User: My starting design is a nanobody against N-(5'-phosphoribosyl)anthranilate isomerase from Alphaproteobacteria.

Target: MENLPPNHSPEAFLADVFGTRLVRDGKVLRRSARDIERYFGKEVFVEEVYRRGFRAIENAGQIIVFCNRDPVRILRPKSASYSRHDI

Nanobody: QVQLQESGGGLVQPGGSLRLSCAASGFTSDNYYLYWVRQAPGEGREWVSVIRLDNGKTYYADSVKGRFTIARDNVKNTLYLLMDSLKSDDTAVYYCAAMEVRSDLSLIKFHWGQGTQVTVSS

Backbone model:
Amino acid sequence: MENLPPNHSPEAFLADVFGTRLVRDGKVLRRSARDIERYFGKEVFVEEVYRRGFRAIENAGQIIVFCNRDPVRILRPKSASYSRHDI
Amino acid sequence: QVQLQESGGGLVQPGGSLRLSCAASGFTSDNYYLYWVRQAPGEGREWVSVIRLDNGKTYYADSVKGRFTIARDNVKNTLYLLMDSLKSDDTAVYYCAAMEVRSDLSLIKFHWGQGTQVTVSS
Repeated sequence: MENLPPNHSPEAFLADVFGTRLVRDGKVLRRSARDIERYFGKEVFVEEVYRRGFRAIENAGQIIVFCNRDPVRILRPKSASYSRHDI
Repeated sequence: QVQLQESGGGLVQPGGSLRLSCAASGFTSDNYYLYWVRQAPGEGREWVSVIRLDNGKTYYADSVKGRFTIARDNVKNTLYLLMDSLKSDDTAVYYCAAMEVRSDLSLIKFHWGQGTQVTVSS
């Protein structure tokens, strides 16, 4: 406690991301990619995401972490899949 | 209890070299990342380099790649940062830190040293 850094500390940021109710409740988190790189290095952060069985994506300077073990799928419109005469 | 104490900071000229040391003890497992983190005047802290305790994998910030080397002496329990080709914007307080990852993955905790000043100036 007495050696903890100020309110912008890496552990305060990590405790917000990995250590509390959001992770235990299977929540979805959004964090700045710049802050993750600055405080931890993105590679270390992603390794800890994967170690927990979670997944993360990056979009528009944000990293989104899915705090559960379910797969992430990119949804897209179906194109003519039911209309092919090869059925 | 994890204890970290840095040493080896000082004044050095641009292009010079310096070796920082961190006496590191009290680890309860292999589930630690050992960091060098720096804080320049008027700025927030930023990571510099990391070594993963369990497998020795090393990581470097882009700003120091090719110039800095992190290493650990397991016999002496000492973490090193070898800094070459120093520049004025490397001037900062350098901290040794240990990011503890609990074995059940439920909690992350940082342990910090007190810092050592590195000044790169002509």

How does it sit?

Advisor: Every structure and binding change here is computed, not measured. Numbering runs sequentially along each chain.

Binder Y33, Y59, R52 and K57 meet an acidic target helix bearing E43, E47 and E48. Binder Y35 and W47 hydrogen-bond to the target backbone around F40. In CDR3, L105 lies against target R51 and R52, while I108 and F110 share target L14.

User: What does F to W at position 110 do to binding?

Advisor: F110 touches target P10, E11, L14 and F40. The substitution strengthens predicted binding, making this variant the incumbent. Tryptophan keeps only L14 and F40, but its larger ring may cover that hydrophobic patch better.

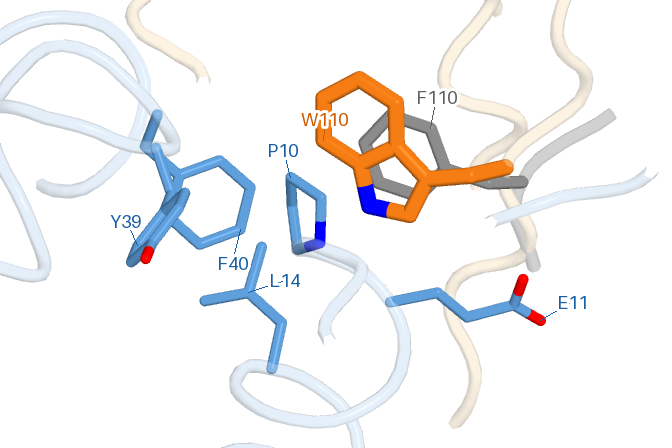
F to W at position 110, old side chain gray and new orange, with target P10, E11, L14, Y39 and F40 blue. Each close-up shows one of several predicted models, with close polar atoms joined by dashes; the discussion ignores those that don't recur across predictions.

User: What do R to N at position 52 and M to K at 99 do to affinity?

Advisor: Binder R52 salt-bridges target E47, and M99 touches target F40. Predicted affinity falls sharply, and no reliable pose emerges. Losing the bridge or burying a charge could be responsible.

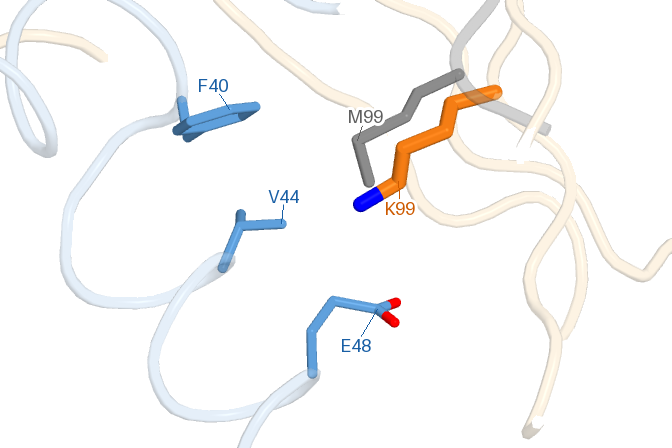
M to K at position 99, near target F40, V44 and E48.

User: Are Y to V at position 59 and L to F at 105 worth keeping?

Advisor: Y59 contacts target E43, V44 and E47; L105 contacts target R51 and R52. Predicted binding declines, so no. F105 preserves its contacts, whereas V59 retains only E43 and loses the E47 hydrogen bond, making valine the likelier cause.

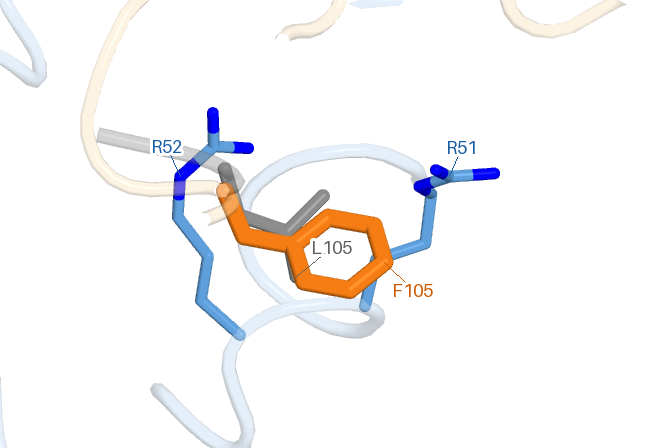
L to F at position 105, near target R51 and R52.

User: How do K to R at position 57 and I to L at 108 affect binding?

Advisor: K57 salt-bridges target E43 and E47; I108 touches target F18. Predicted binding holds steady, and the incumbent stays. Both conservative substitutions keep those contacts, with leucine adding target F40.

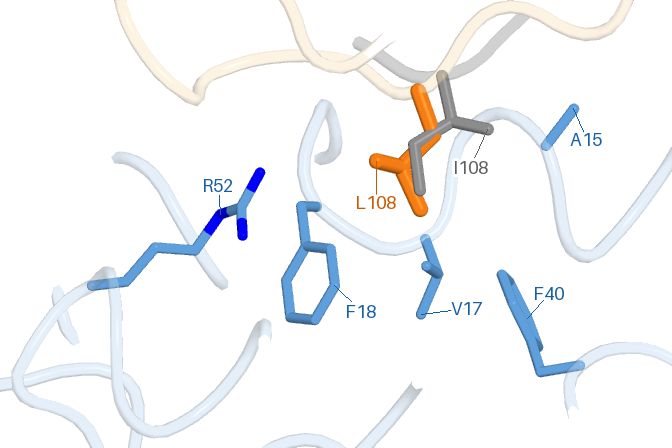
I to L at position 108, near target F18 and F40.

User: What happens to affinity with N to D at position 55 and W to F at 110?

Advisor: N55 has no stable partner; W110 rests on target L14 and F40. Modelled affinity drops steeply. D55 stays unengaged, and F110 touches target E11 and L14 but misses F40, which may contribute.

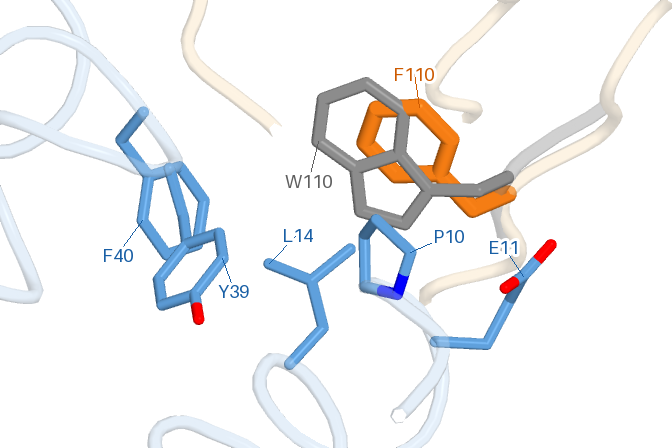
W to F at position 110, near target L14 and F40.

User: Is S to P at position 106 worth adopting?

Advisor: S106 grazes target F18 and G19. Predicted binding barely changes, so it is not carried forward. Proline makes no lasting contact, suggesting the serine contributes little.

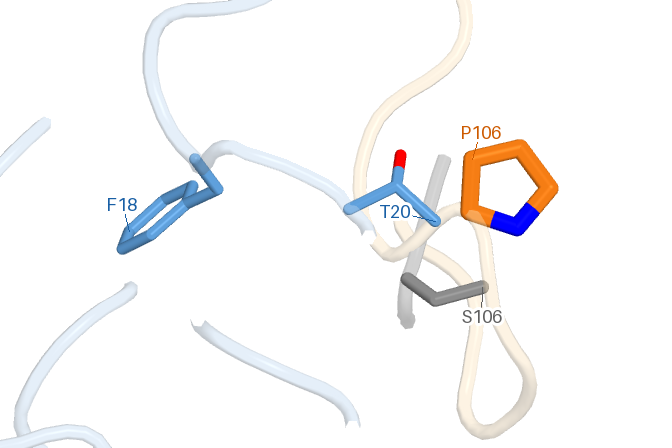
S to P at position 106, near target F18 and T20.

User: What do S to D at position 106 and W to F at 110 do to binding?

Advisor: S106 skims target F18 and G19, while W110 covers target L14 and F40. Predicted binding weakens greatly. D106 sits much as serine does, but F110 again misses F40, pointing toward the smaller ring without isolating it.

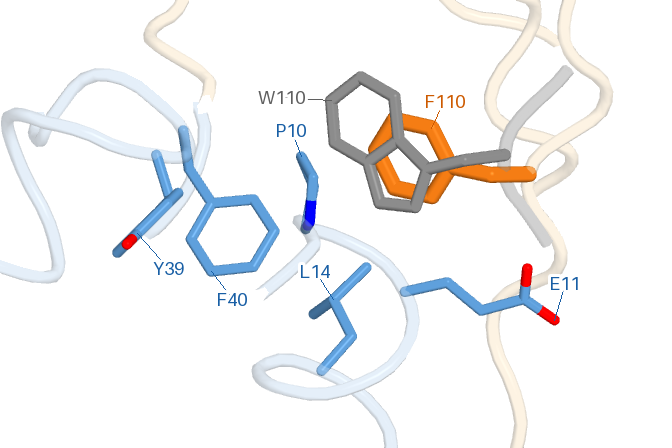
W to F at position 110, near target P10, E11, L14 and F40.

User: What does W to Y at position 110 do to affinity?

Advisor: W110 contacts target L14 and F40. Tyrosine lowers predicted affinity sharply, leaving no trustworthy pose. Being aromatic is apparently not enough, and the hydroxyl may suit this patch poorly.

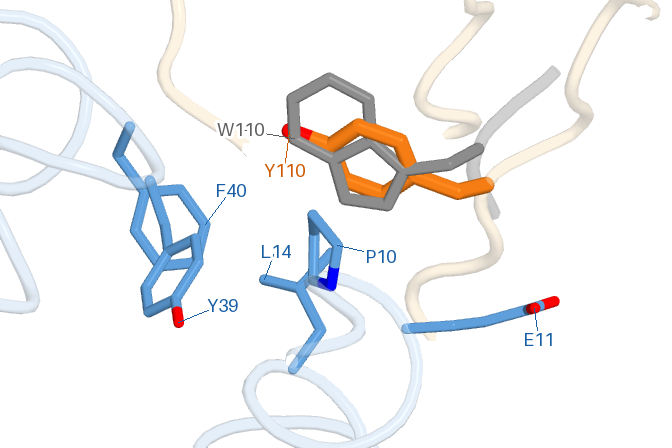
W to Y at position 110, near target L14 and F40.

User: Would Y to M at position 35 and Y to K at 59 be worth keeping?

Advisor: Y35 hydrogen-bonds to target F40's backbone, and Y59 to target E47. No, predicted binding declines severely. The pose shifts, with M35 only brushing F40 and K59 salt-bridging target E43. That bridge seemingly cannot replace both tyrosines' packing and hydrogen bonds.

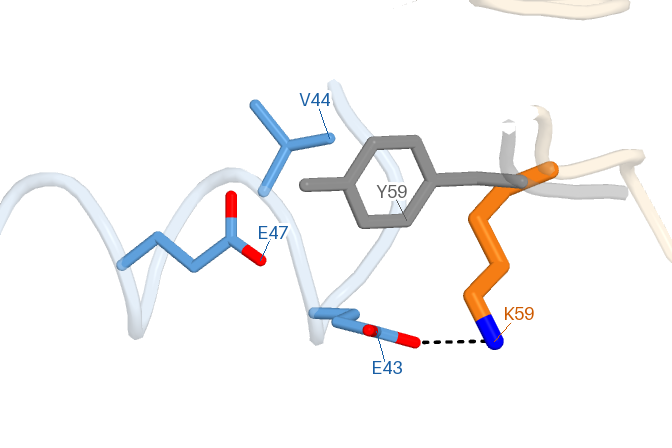
Y to K at position 59, near target E43, V44 and E47.

User: How does binding respond to V to T at position 101 and W to R at 110?

Advisor: V101 touches target R51; W110 touches target L14 and F40. Computed binding is far weaker, with no dependable pose. A charge facing that hydrophobic pair is a plausible cause.

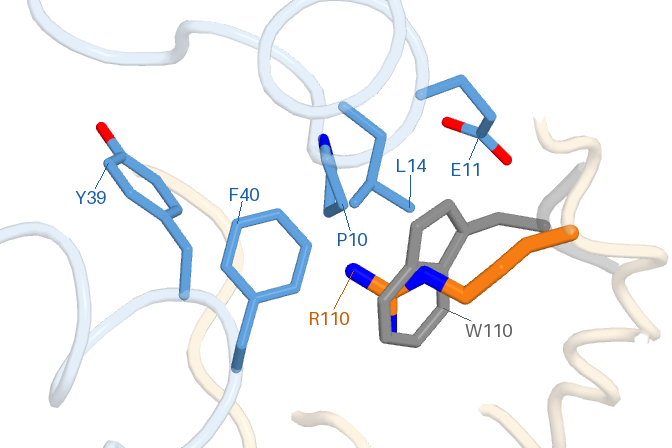
W to R at position 110, near target L14 and F40.

User: What do Y to I at position 35 and W to N at 110 do to affinity?

Advisor: Both original rings lie against target F40. Predicted affinity falls steeply. The pose is uncertain, but removing two large side chains probably leaves F40 poorly covered.

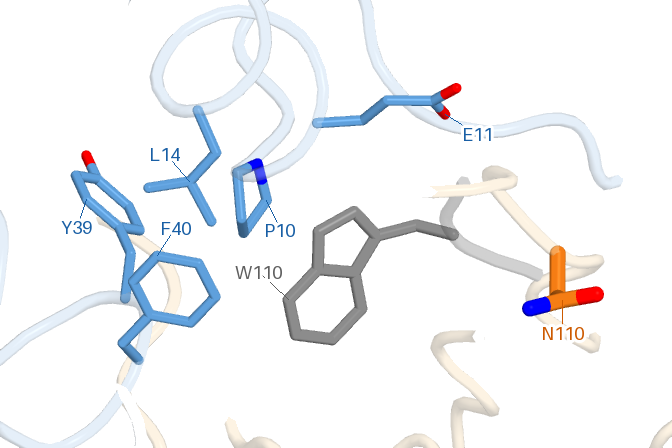
W to N at position 110, overlaid on the incumbent's pose, near target L14 and F40.

User: Should I keep Y to F at position 33 with V to N at 101?

Advisor: Y33 touches target V44 and hydrogen-bonds to E48; V101 meets target R51. No, predicted binding declines greatly, and the binder cannot be placed reliably. Phenylalanine lacks the hydroxyl for E48, though either substitution could matter.

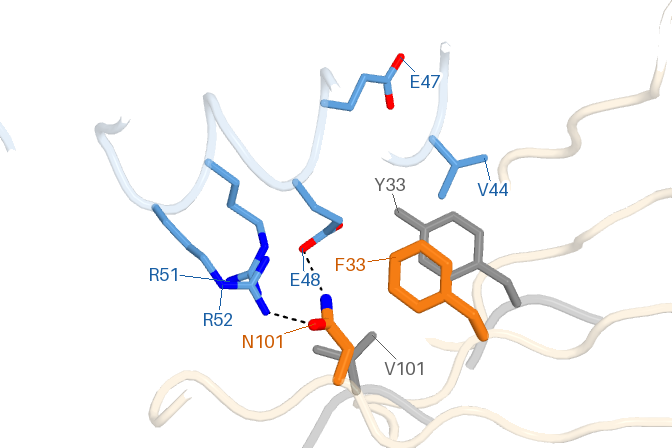
Y to F at position 33 and V to N at 101, near target E48 and R51.

User: What do M to W at position 99 and L to D at 105 do to binding?

Advisor: M99 touches target F40; L105 lies along target R51 and R52. Predicted binding weakens. W99 adds target F18 and E48, but D105 scarcely reaches target R52. Packing along those arginines may matter more than opposing their charge.

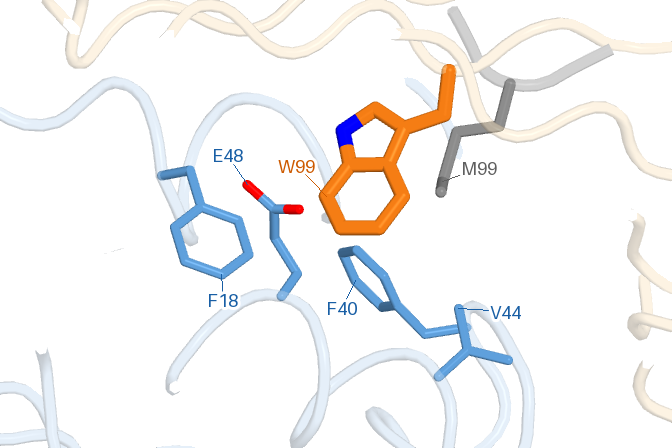
M to W at position 99, near target F18, F40 and E48.

User: How do N to Y at position 31 and Y to F at 33 affect affinity?

Advisor: N31 grazes target R51; Y33 contacts target V44 and E48. Modelled affinity is much lower. The pose moves, Y31 finds no stable partner, and F33 keeps only V44, again suggesting the hydroxyl matters.

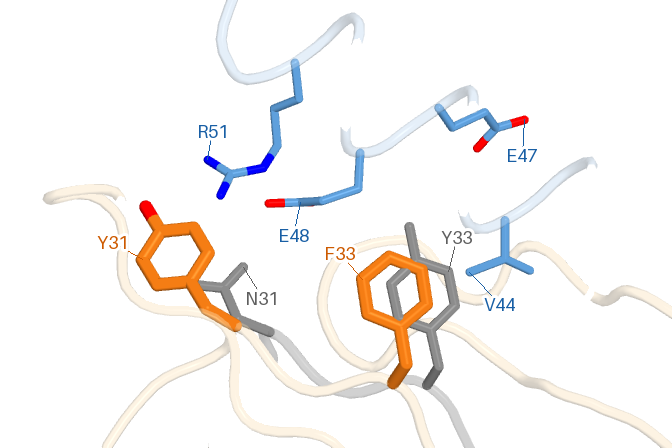
N to Y at position 31 and Y to F at 33, near target V44, E48 and R51.

User: Is W to A at position 110 worth keeping?

Advisor: W110 sits on target L14 and F40. No, predicted binding declines. Alanine touches only target E11, and the binder shifts, bringing M99 and I108 onto target L14. That compensation might explain why alanine costs less than tyrosine.

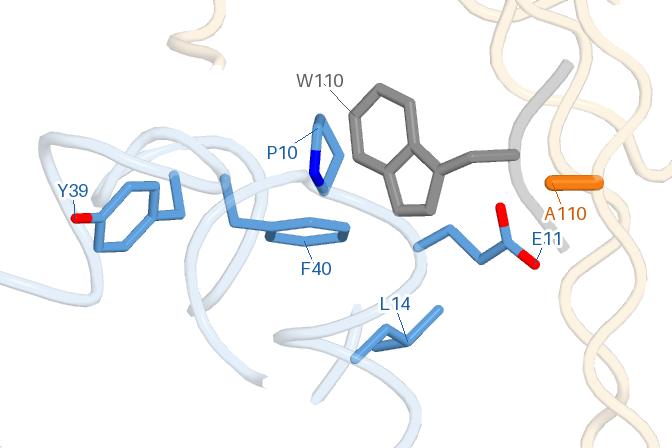
W to A at position 110, near target E11, L14 and F40.

User: What does Y to R at position 33 do to binding?

Advisor: Y33 engages target V44 and E48. Arginine weakens predicted binding. It loses both contacts and lands near target R51, where like charges probably repel.

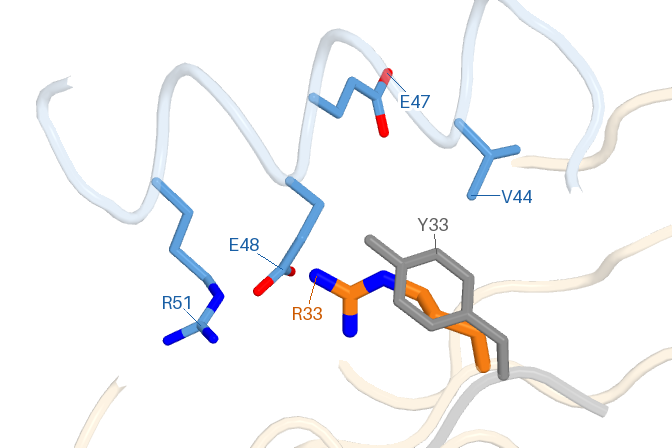
Y to R at position 33, near target V44, E48 and R51.

User: What do D to G at position 104 and L to R at 107 do to affinity?

Advisor: Neither original residue consistently touches the target. The pair raises predicted affinity and becomes the incumbent. G104 stays unengaged, R107 salt-bridges target D16, and W110 gains a hydrogen bond to target L14's backbone. The new charge pair likely helps, though it is not tested alone.

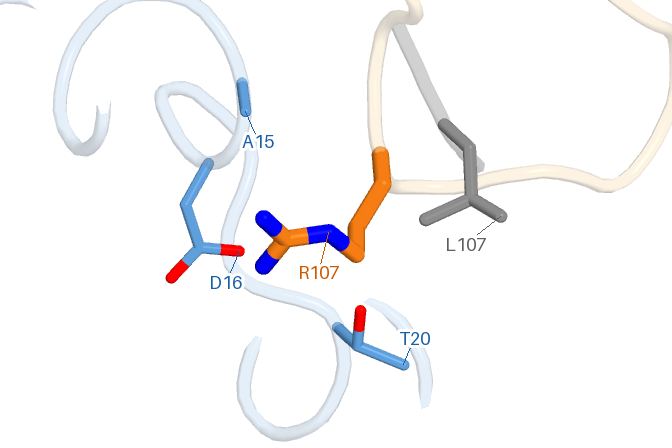
L to R at position 107, near target A15, D16 and T20.

User: Are D to S at position 54 and G to D at 104 worth adopting?

Advisor: Neither D54 nor G104 has a stable target partner. Yes, predicted binding improves, and both are kept. Binder L105 regains packing against target R51 and R52, lost in the previous variant, while W110 loses target L14. Neither new residue makes steady contact, so the gain lacks a direct explanation.

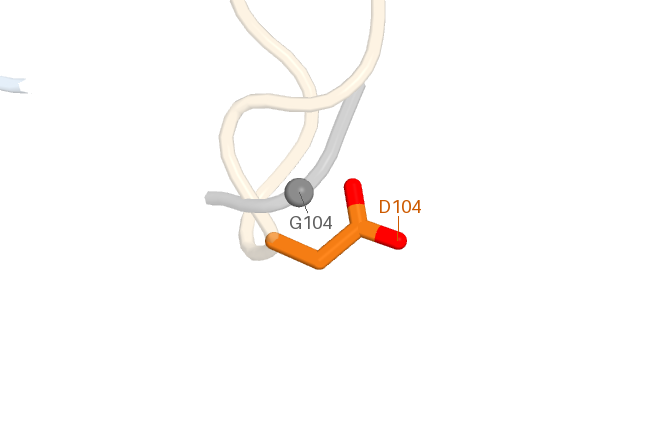
G to D at position 104, with no target residue close enough to show.

User: Which design is best overall, and what does this target want?

Advisor: The best combines D to S at position 54, L to R at 107 and F to W at 110: QVQLQESGGGLVQPGGSLRLSCAASGFTSDNYYLYWVRQAPGEGREWVSVIRLSNGKTYYADSVKGRFTIARDNVKNTLYLLMDSLKSDDTAVYYCAAMEVRSDLSRIKWHWGQGTQVTVSS

Its predicted binding is far better than the starting design's, with a confidently modelled interface.

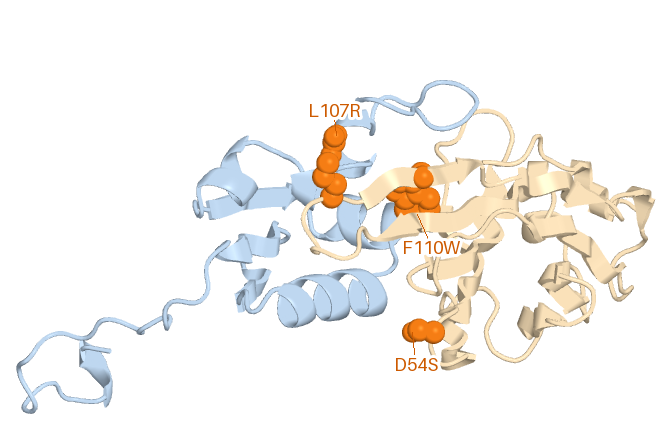
The final complex, target pale blue and binder pale orange, with substituted side chains as orange spheres.

The predictions favor hydrophobic cover around target F40, supplied by binder Y35, W47, M99, I108 and W110. Tryptophan is the best residue tried at 110, finally touching target A15, Y39 and F40.

Along the acidic helix, they favor hydrogen-bonding tyrosines at binder 33 and 59, and positive charges at 52 and 57. They also lean toward a hydrophobic residue at 105 and arginine at 107, facing target D16, though much of this evidence comes from paired substitutions.

They disfavor charges beside target F40, arginine at binder 33, and giving up the interface tyrosines.